Side-chain variants of a minibinder against a bacterial nucleotidyltransferase

A phenylalanine on one of the target's helices marks this site, with nonpolar neighbours close by and charged residues around them. The target is a bacterial nucleotidyltransferase, or possibly one domain of it, and the binder is a 63-residue helical minibinder.

Target sequence: MTAKEIKTKENVLELIRSNQDKIRSYGVRKLGLFGSFVRGEQKPESDIDLLVEFQQDKKSFDNFIQLAFFLEEILERRVELITIDALSPYIGPHIIKEVEYVNFSS

Starting binder: RSRRERRKAVRRRHADRVLREHSEELNAIFFAAGGSRDGDVGLDELKDAMRELIEELVDEELQ

A model of the two together, with the target as the first chain:
């Protein structure tokens, strides 16, 4: 699966799933999509908004930044990557209600 | 080696060096970012700044 045409939520989730081995190598336990792509409000230039939860003892800036760079590489556009710990108490509940997680199964 | 492979290797080396030289500071900022309601520098802005710095160093080396 390539990133030649990213237009829908399903395109994003499929690319993430296709690259799950590399993504998990950065210590990722859960990765979810939220924002305009989940709500069907995305435009051609829209950032892709992702929420990450790292495995215990794998939360580090190295893992975070390398994951962010990798995601931007495979999705070929800007990615806003937020950790679950960084969620605002004011916006976080709204994000949690809409987030769609990728199933990291074989 | 191809030109692309050489650039990729140079980028990795610079990224590793920057992260190593500022490891404690960057981790402190990263772990302090949780739950903030005010306009501190966000993780997204830090990511962008890191990318710009690394690409500048790569360009300087390969120039």
């Amino acid at each position: 699966m390539t990133a030649k045409e990213i237009k829908t939520k399903e395109n994003v989730l499929e690319l993430i799933r296709s690259n799950q081995d590399k993504i998990r190598s950065y210590g990722v336990r859960k990765l979810g999509l939220f924002g305009s792509f989940v709500r069907g409000e995305q435009k051609p230039e829209s950032d892709i908004d992702l929420l990450v939860e790292f495995q215990q003892d794998k939360k580090s800036f190295d893992n975070f930044i390398q994951l962010a760079f990798f995601l931007e590489e495979i999705l070929e556009r800007r990615v806003e990557l937020i950790t679950i710990d960084a969620l605002s108490p004011y916006i976080g509940p709204h994000i949690i209600k809409e987030v769609e997680y990728v199933n990291f199964s074989s | 080696r191809s030109r692309r492979e050489r650039r990729k290797a140079v980028r990795r080396r610079h990224a590793d060096r920057v992260l190593r030289e500022h490891s404690e500071e960057l981790n402190a900022i990263f772990f302090a970012a949780g739950g903030s309601r005010d306009g501190d520098v966000g993780l997204d802005e830090l990511k962008d700044a890191m990318r710009e710095l690394i690409e500048e160093l790569v360009d300087e080396e390969l120039q």

That phenylalanine is Phe61, and the binder meets it with Leu19, Leu26 and Phe30 from its first helix and Leu46 and Met50 from its second. Every structure and effect on binding here is computed, not measured. Each variant is made from the running best, initially the starting binder.

With leucine in place of Lys47, on the second helix, the binder is predicted to bind about equally well. Lysine touches target Ile65 and Ala68 and forms a salt bridge with Glu72, while leucine keeps only Ala68. The bridge seems dispensable, but the mutation is not kept.

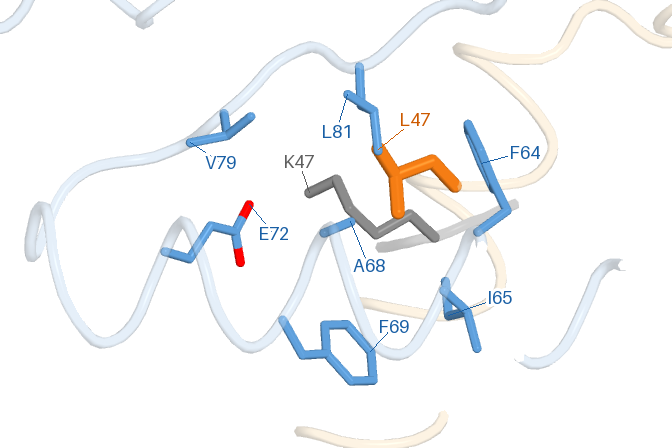
Leucine (orange) in place of Lys47 (gray), with target Ile65, Ala68 and Glu72 in blue. In every panel, a dashed line is a polar contact in that particular model; the text goes by what most predictions agree on, which may be fewer bonds.

With histidine in place of loop residue Ser36 and tyrosine in place of Lys47, binding is expected to decrease. Ser36 only grazes target Ser88, whereas Lys47 lies against a target helix. The variant cannot be placed reliably, so neither mutation can be singled out.

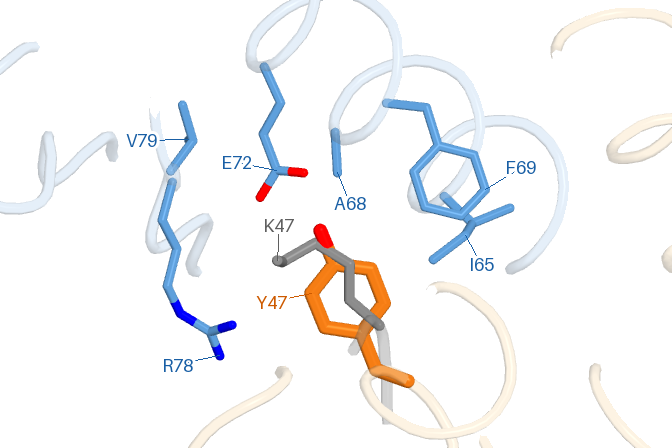
Tyrosine in place of Lys47, with target Ile65, Ala68 and Glu72.

Modelled engagement wanes with aspartate in place of Phe30. The ring lies against target Lys59, Ser60, Phe61, Phe64 and Thr83. No dependable pose emerges for the variant, but a carboxylate probably suits this largely nonpolar pocket poorly.

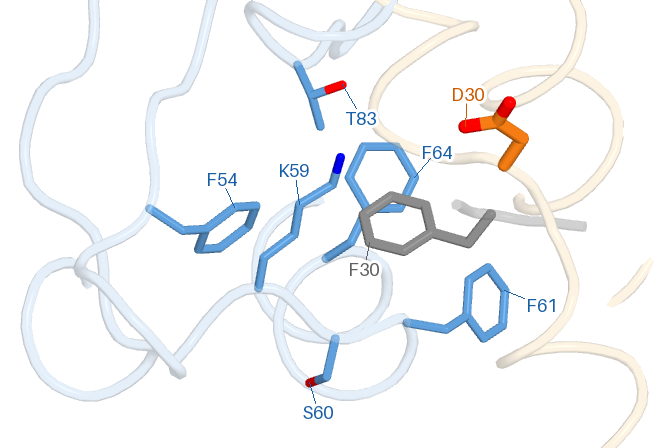
Aspartate in place of Phe30, laid onto the earlier pose, with target Lys59, Phe61 and Phe64.

Asparagine in place of Gly34, on the first helix, and isoleucine in place of Arg37, in the loop, make little predicted difference. Asparagine only brushes the target, as glycine does. Isoleucine gives up arginine's hydrogen bond and packing with target Tyr90, apparently at little cost.

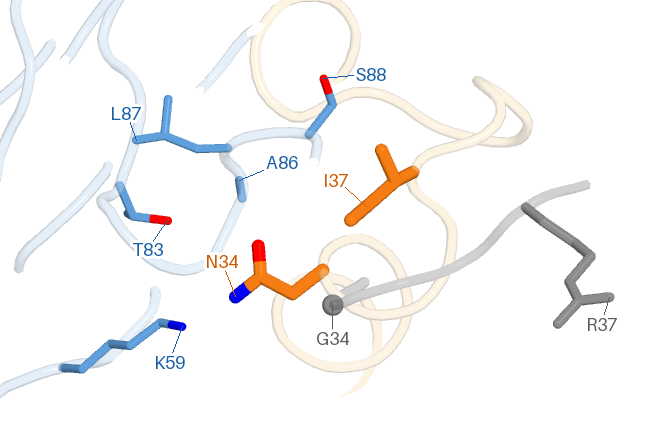
Asparagine in place of Gly34 and isoleucine in place of Arg37, the old binder laid onto the new pose, with target Lys59, Thr83 and Ser88.

In a word, the prediction for arginine in place of Leu46 is worse. Leucine rests on target Phe61. The variant has no trustworthy pose, though burying a charge beside that ring is a plausible penalty.

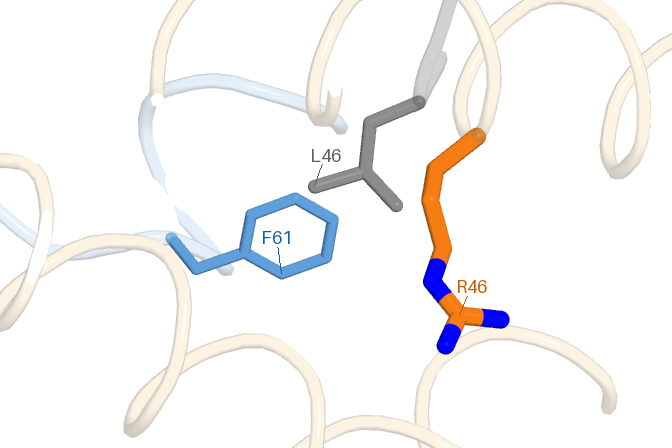
Arginine in place of Leu46, with target Phe61.

The computed outcome for glutamate in place of Gly34, still compared with the starting binder, is a large gain. Glycine hardly reaches the target. Glutamate forms a salt bridge with target Lys59, hydrogen bonds to Thr83 and lies against Asp85 and Ala86, which seems to outweigh Asp85's like charge. Binder Leu43 also gains contact with target Thr83 and Ala86. This variant becomes the running best.

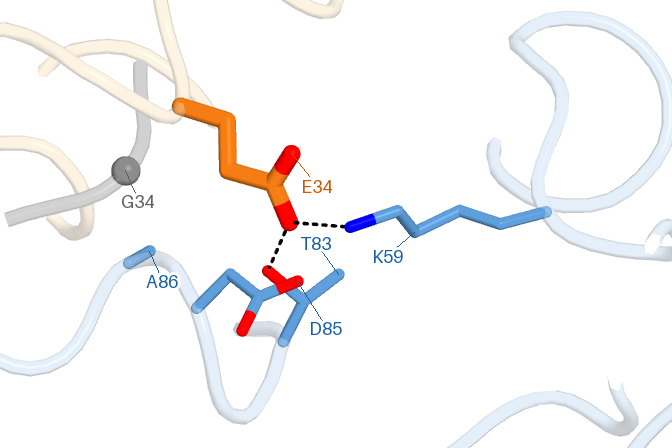
Glutamate in place of Gly34, with target Lys59, Thr83, Asp85 and Ala86.

If glutamate is put in place of Arg12, on the first helix, and methionine in place of Phe30, the binder is predicted to bind far worse. Position 12 loses a marginal contact with target Gln66. Methionine keeps the ring's partners, but binder Glu34 and Leu43 lose some packing. A flexible chain may fill the pocket less well, though the mutations are not separated.

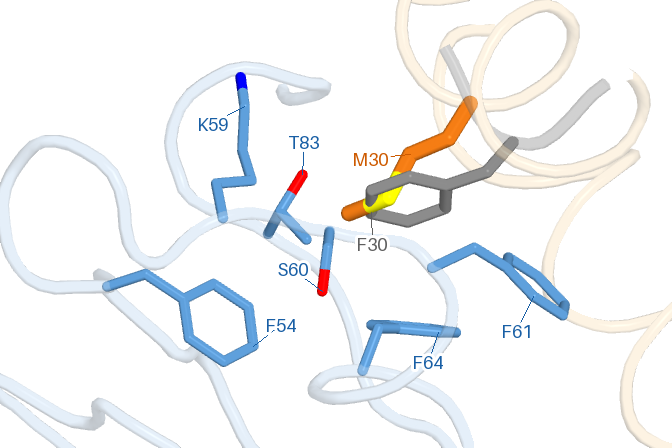
Methionine in place of Phe30, with target Lys59, Ser60, Phe61 and Phe64.

With tyrosine in place of Leu26, binding is expected to fall sharply. Both residues touch target Phe61, but binder Leu19, Glu34 and Leu43 lose contact with target Asp62, Ala86 and Thr83, respectively. The larger ring may shift how the helices sit.

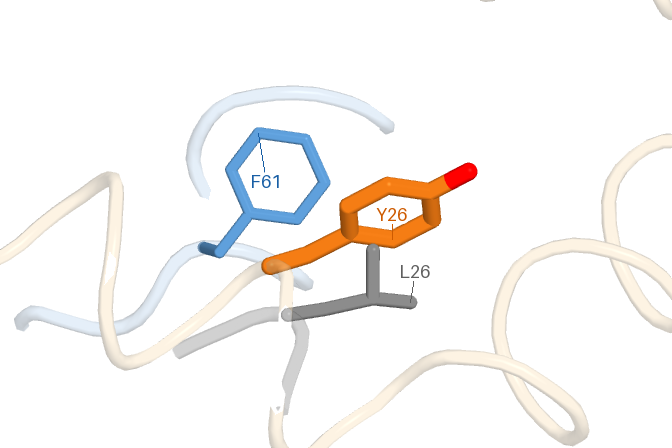
Tyrosine in place of Leu26, with target Phe61.

Predicted engagement drops steeply with valine in place of Lys8, on the first helix, and tyrosine in place of Phe30. Valine loses a salt bridge to target Glu73, which binder Arg12 takes over. Tyrosine keeps phenylalanine's partners, yet binder Glu34 loses its hydrogen bond to target Thr83 and its packing against Lys59. The added hydroxyl may crowd this corner, but either mutation could be responsible.

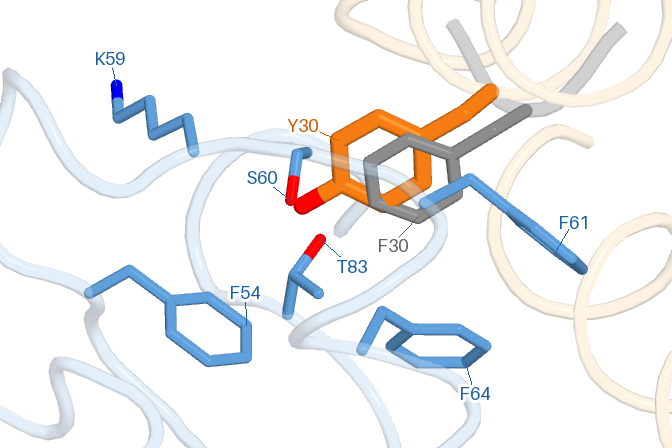
Tyrosine in place of Phe30, with target Lys59, Phe61, Phe64 and Thr83.

Threonine in place of Arg12 has no clear consequence for modelled complex formation. Arginine only skims target Gln66 and threonine finds no lasting partner, so little seems to be at stake.

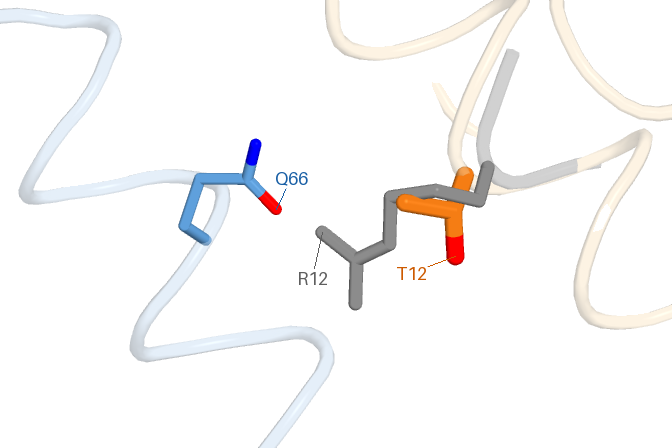
Threonine in place of Arg12, with target Gln66.

For lysine in place of Arg12 with glutamate in place of Leu46, the prediction is far worse. No reliable pose is found. Since position 12 tolerates threonine, the likelier cause is a charge replacing leucine against target Phe61, as with arginine earlier.

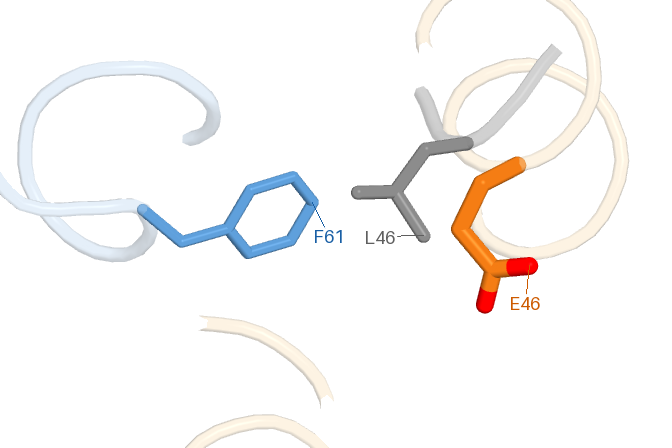
Glutamate in place of Leu46, with target Phe61.

Against the running best, the computed outcome for asparagine in place of Arg12 is a wash. The faint contact with target Gln66 disappears, again suggesting a peripheral position.

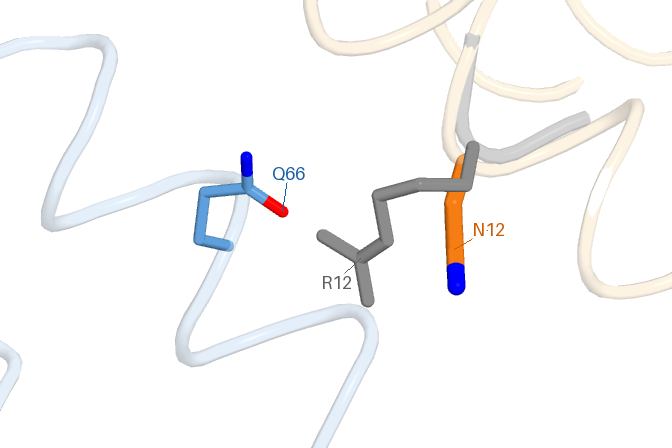
Asparagine in place of Arg12, with target Gln66.

With leucine in place of Ala15, on the first helix, the binder is predicted to bind better. Alanine makes no persistent contact, whereas leucine reaches target Phe69, even as binder Ile54 loses touch with it. The longer nonpolar chain probably covers that ring more effectively. Leu15 joins Glu34 in the running best.

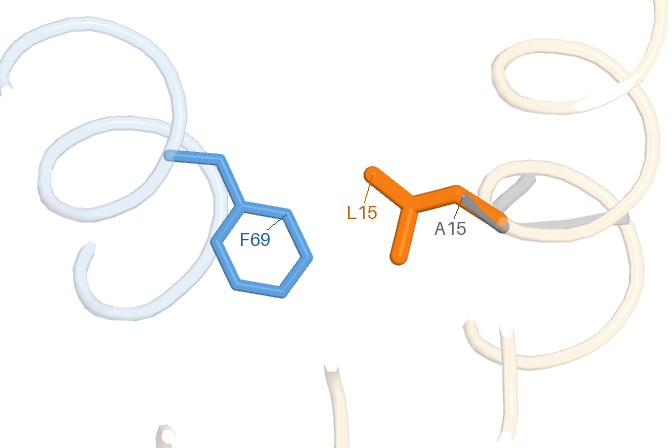
Leucine in place of Ala15, with target Phe69.

With glutamate in place of Phe31, on the first helix, binding is expected to stay level. The ring's contact with target Lys59 is lost, and glutamate makes no steady replacement. An opposite charge nearby evidently does not guarantee a salt bridge. Phe31 stays.

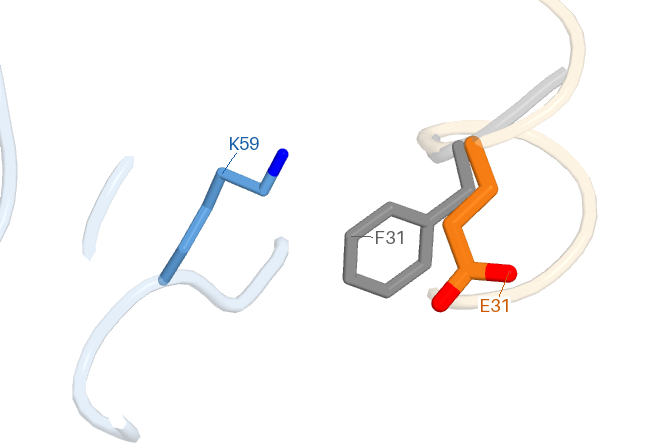
Glutamate in place of Phe31, with target Lys59.

Modelled engagement weakens with serine in place of Glu34 and leucine in place of Arg37. Serine hydrogen bonds to target Lys59 but loses the salt bridge and the bond to Thr83. Position 37 scarcely meets the target in either form, so serine is the likelier cause.

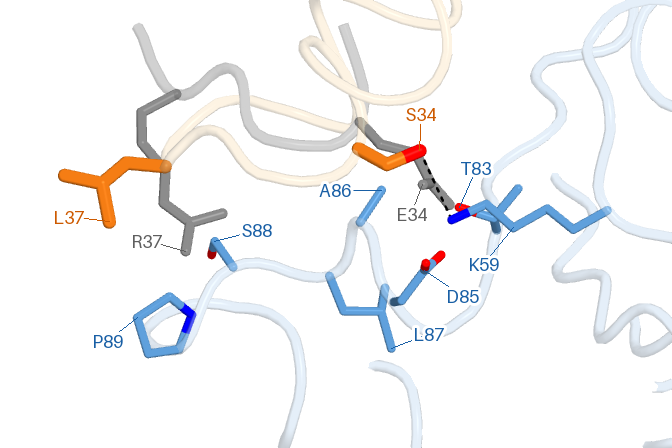
Serine in place of Glu34 and leucine in place of Arg37, with target Lys59, Thr83, Ser88 and Pro89.

Glutamine in place of Glu34 brings a predicted loss in complex formation. Similar in size to glutamate, it keeps the hydrogen bond to target Thr83 but loses the salt bridge and packing with Lys59. This points to the negative charge as an important part of glutamate's advantage.

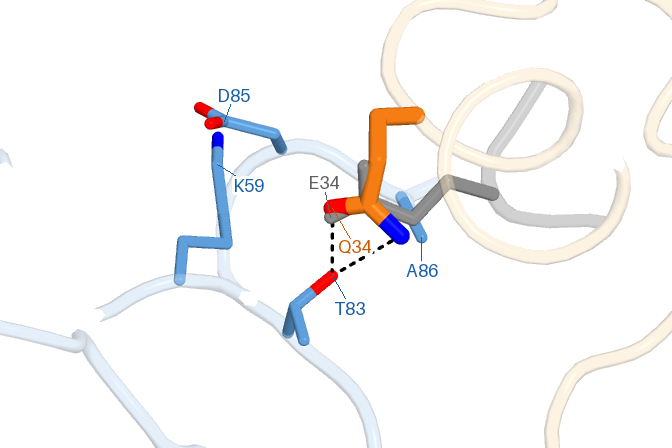
Glutamine in place of Glu34, with target Lys59, Thr83, Asp85 and Ala86.

Put briefly, isoleucine in place of Phe30 is predicted to be far worse. It keeps target Phe61 but loses Lys59, Ser60 and Phe64, and binder Phe31 and Glu34 lose contacts too. A shorter, branched chain seems unable to span the pocket, however nonpolar it is.

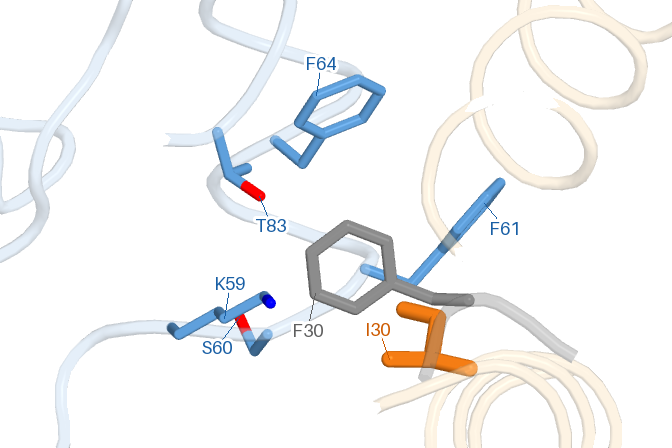
Isoleucine in place of Phe30, with target Lys59, Ser60, Phe61 and Phe64.

The computed outcome for arginine in place of both Asp40 and Val41, on the second helix, is a gain. Neither original residue contacts the target steadily, nor does Arg41. Arg40 forms salt bridges with target Asp49 and Glu80 and lies against target Phe34 and Ile82. A more positive binder may suit this acidic patch, though neither mutation is tested alone. Both enter the running best.

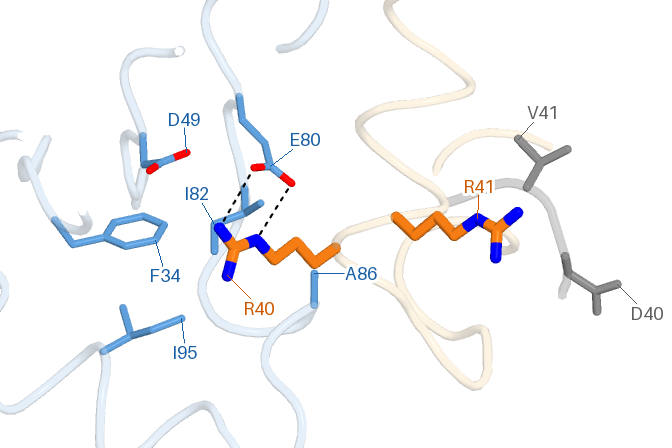
Arginine in place of Asp40 and Val41, the old binder laid onto the new pose, with target Phe34, Asp49, Glu80 and Ile82.

If glycine is put in place of Arg40, the binder is predicted to bind about as well. The salt bridges vanish and glycine only grazes the target, so Arg40's contacts do not explain the preceding gain. Removing Asp40's charge or adding Arg41 may matter more. Arg40 stays.

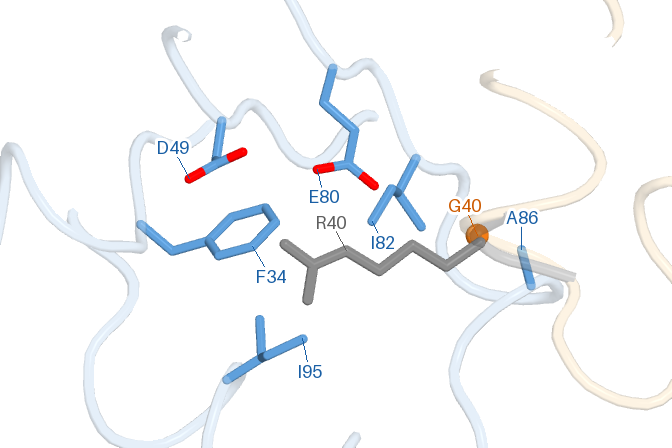
Glycine in place of Arg40, with target Phe34, Asp49, Glu80 and Ile82.

The overall best carries leucine in place of Ala15, glutamate in place of Gly34, and arginine in place of Asp40 and Val41. It is predicted to bind far better than the starting binder, with a confidently modelled interface.

Final binder: RSRRERRKAVRRRHLDRVLREHSEELNAIFFAAEGSRDGRRGLDELKDAMRELIEELVDEELQ

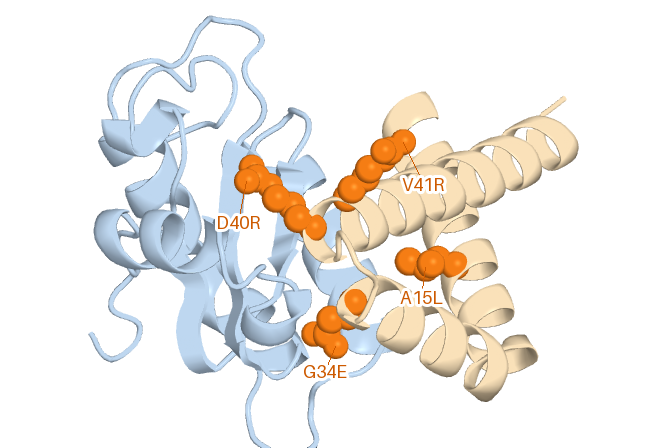
The whole final complex, target pale blue and binder pale orange, with side chains that differ from the start as orange spheres.

The predictions favor a closely fitted nonpolar core around target Phe61, with phenylalanine at binder position 30 and leucine at 26 and 46. Every variant that alters these fares worse, although several carry a second mutation. They also favor leucine at 15 to reach target Phe69, and glutamate at 34 to engage target Lys59 and Thr83. Near target Asp49 and Glu80, arginines at binder positions 40 and 41 are preferred to the original pair, though glycine serves as well at 40.

Binder positions 12, 31, 37 and 47 tolerate at least some substitutions. Binder Leu19, Leu43 and Met50 add packing, Asn27 bonds to the target backbone, and Asp44, Asp48 and Arg51 form salt bridges, but their importance is untested. The predictions argue against charges in the core, a bulky ring at 26, look-alike replacements for Phe30 and an uncharged residue at 34.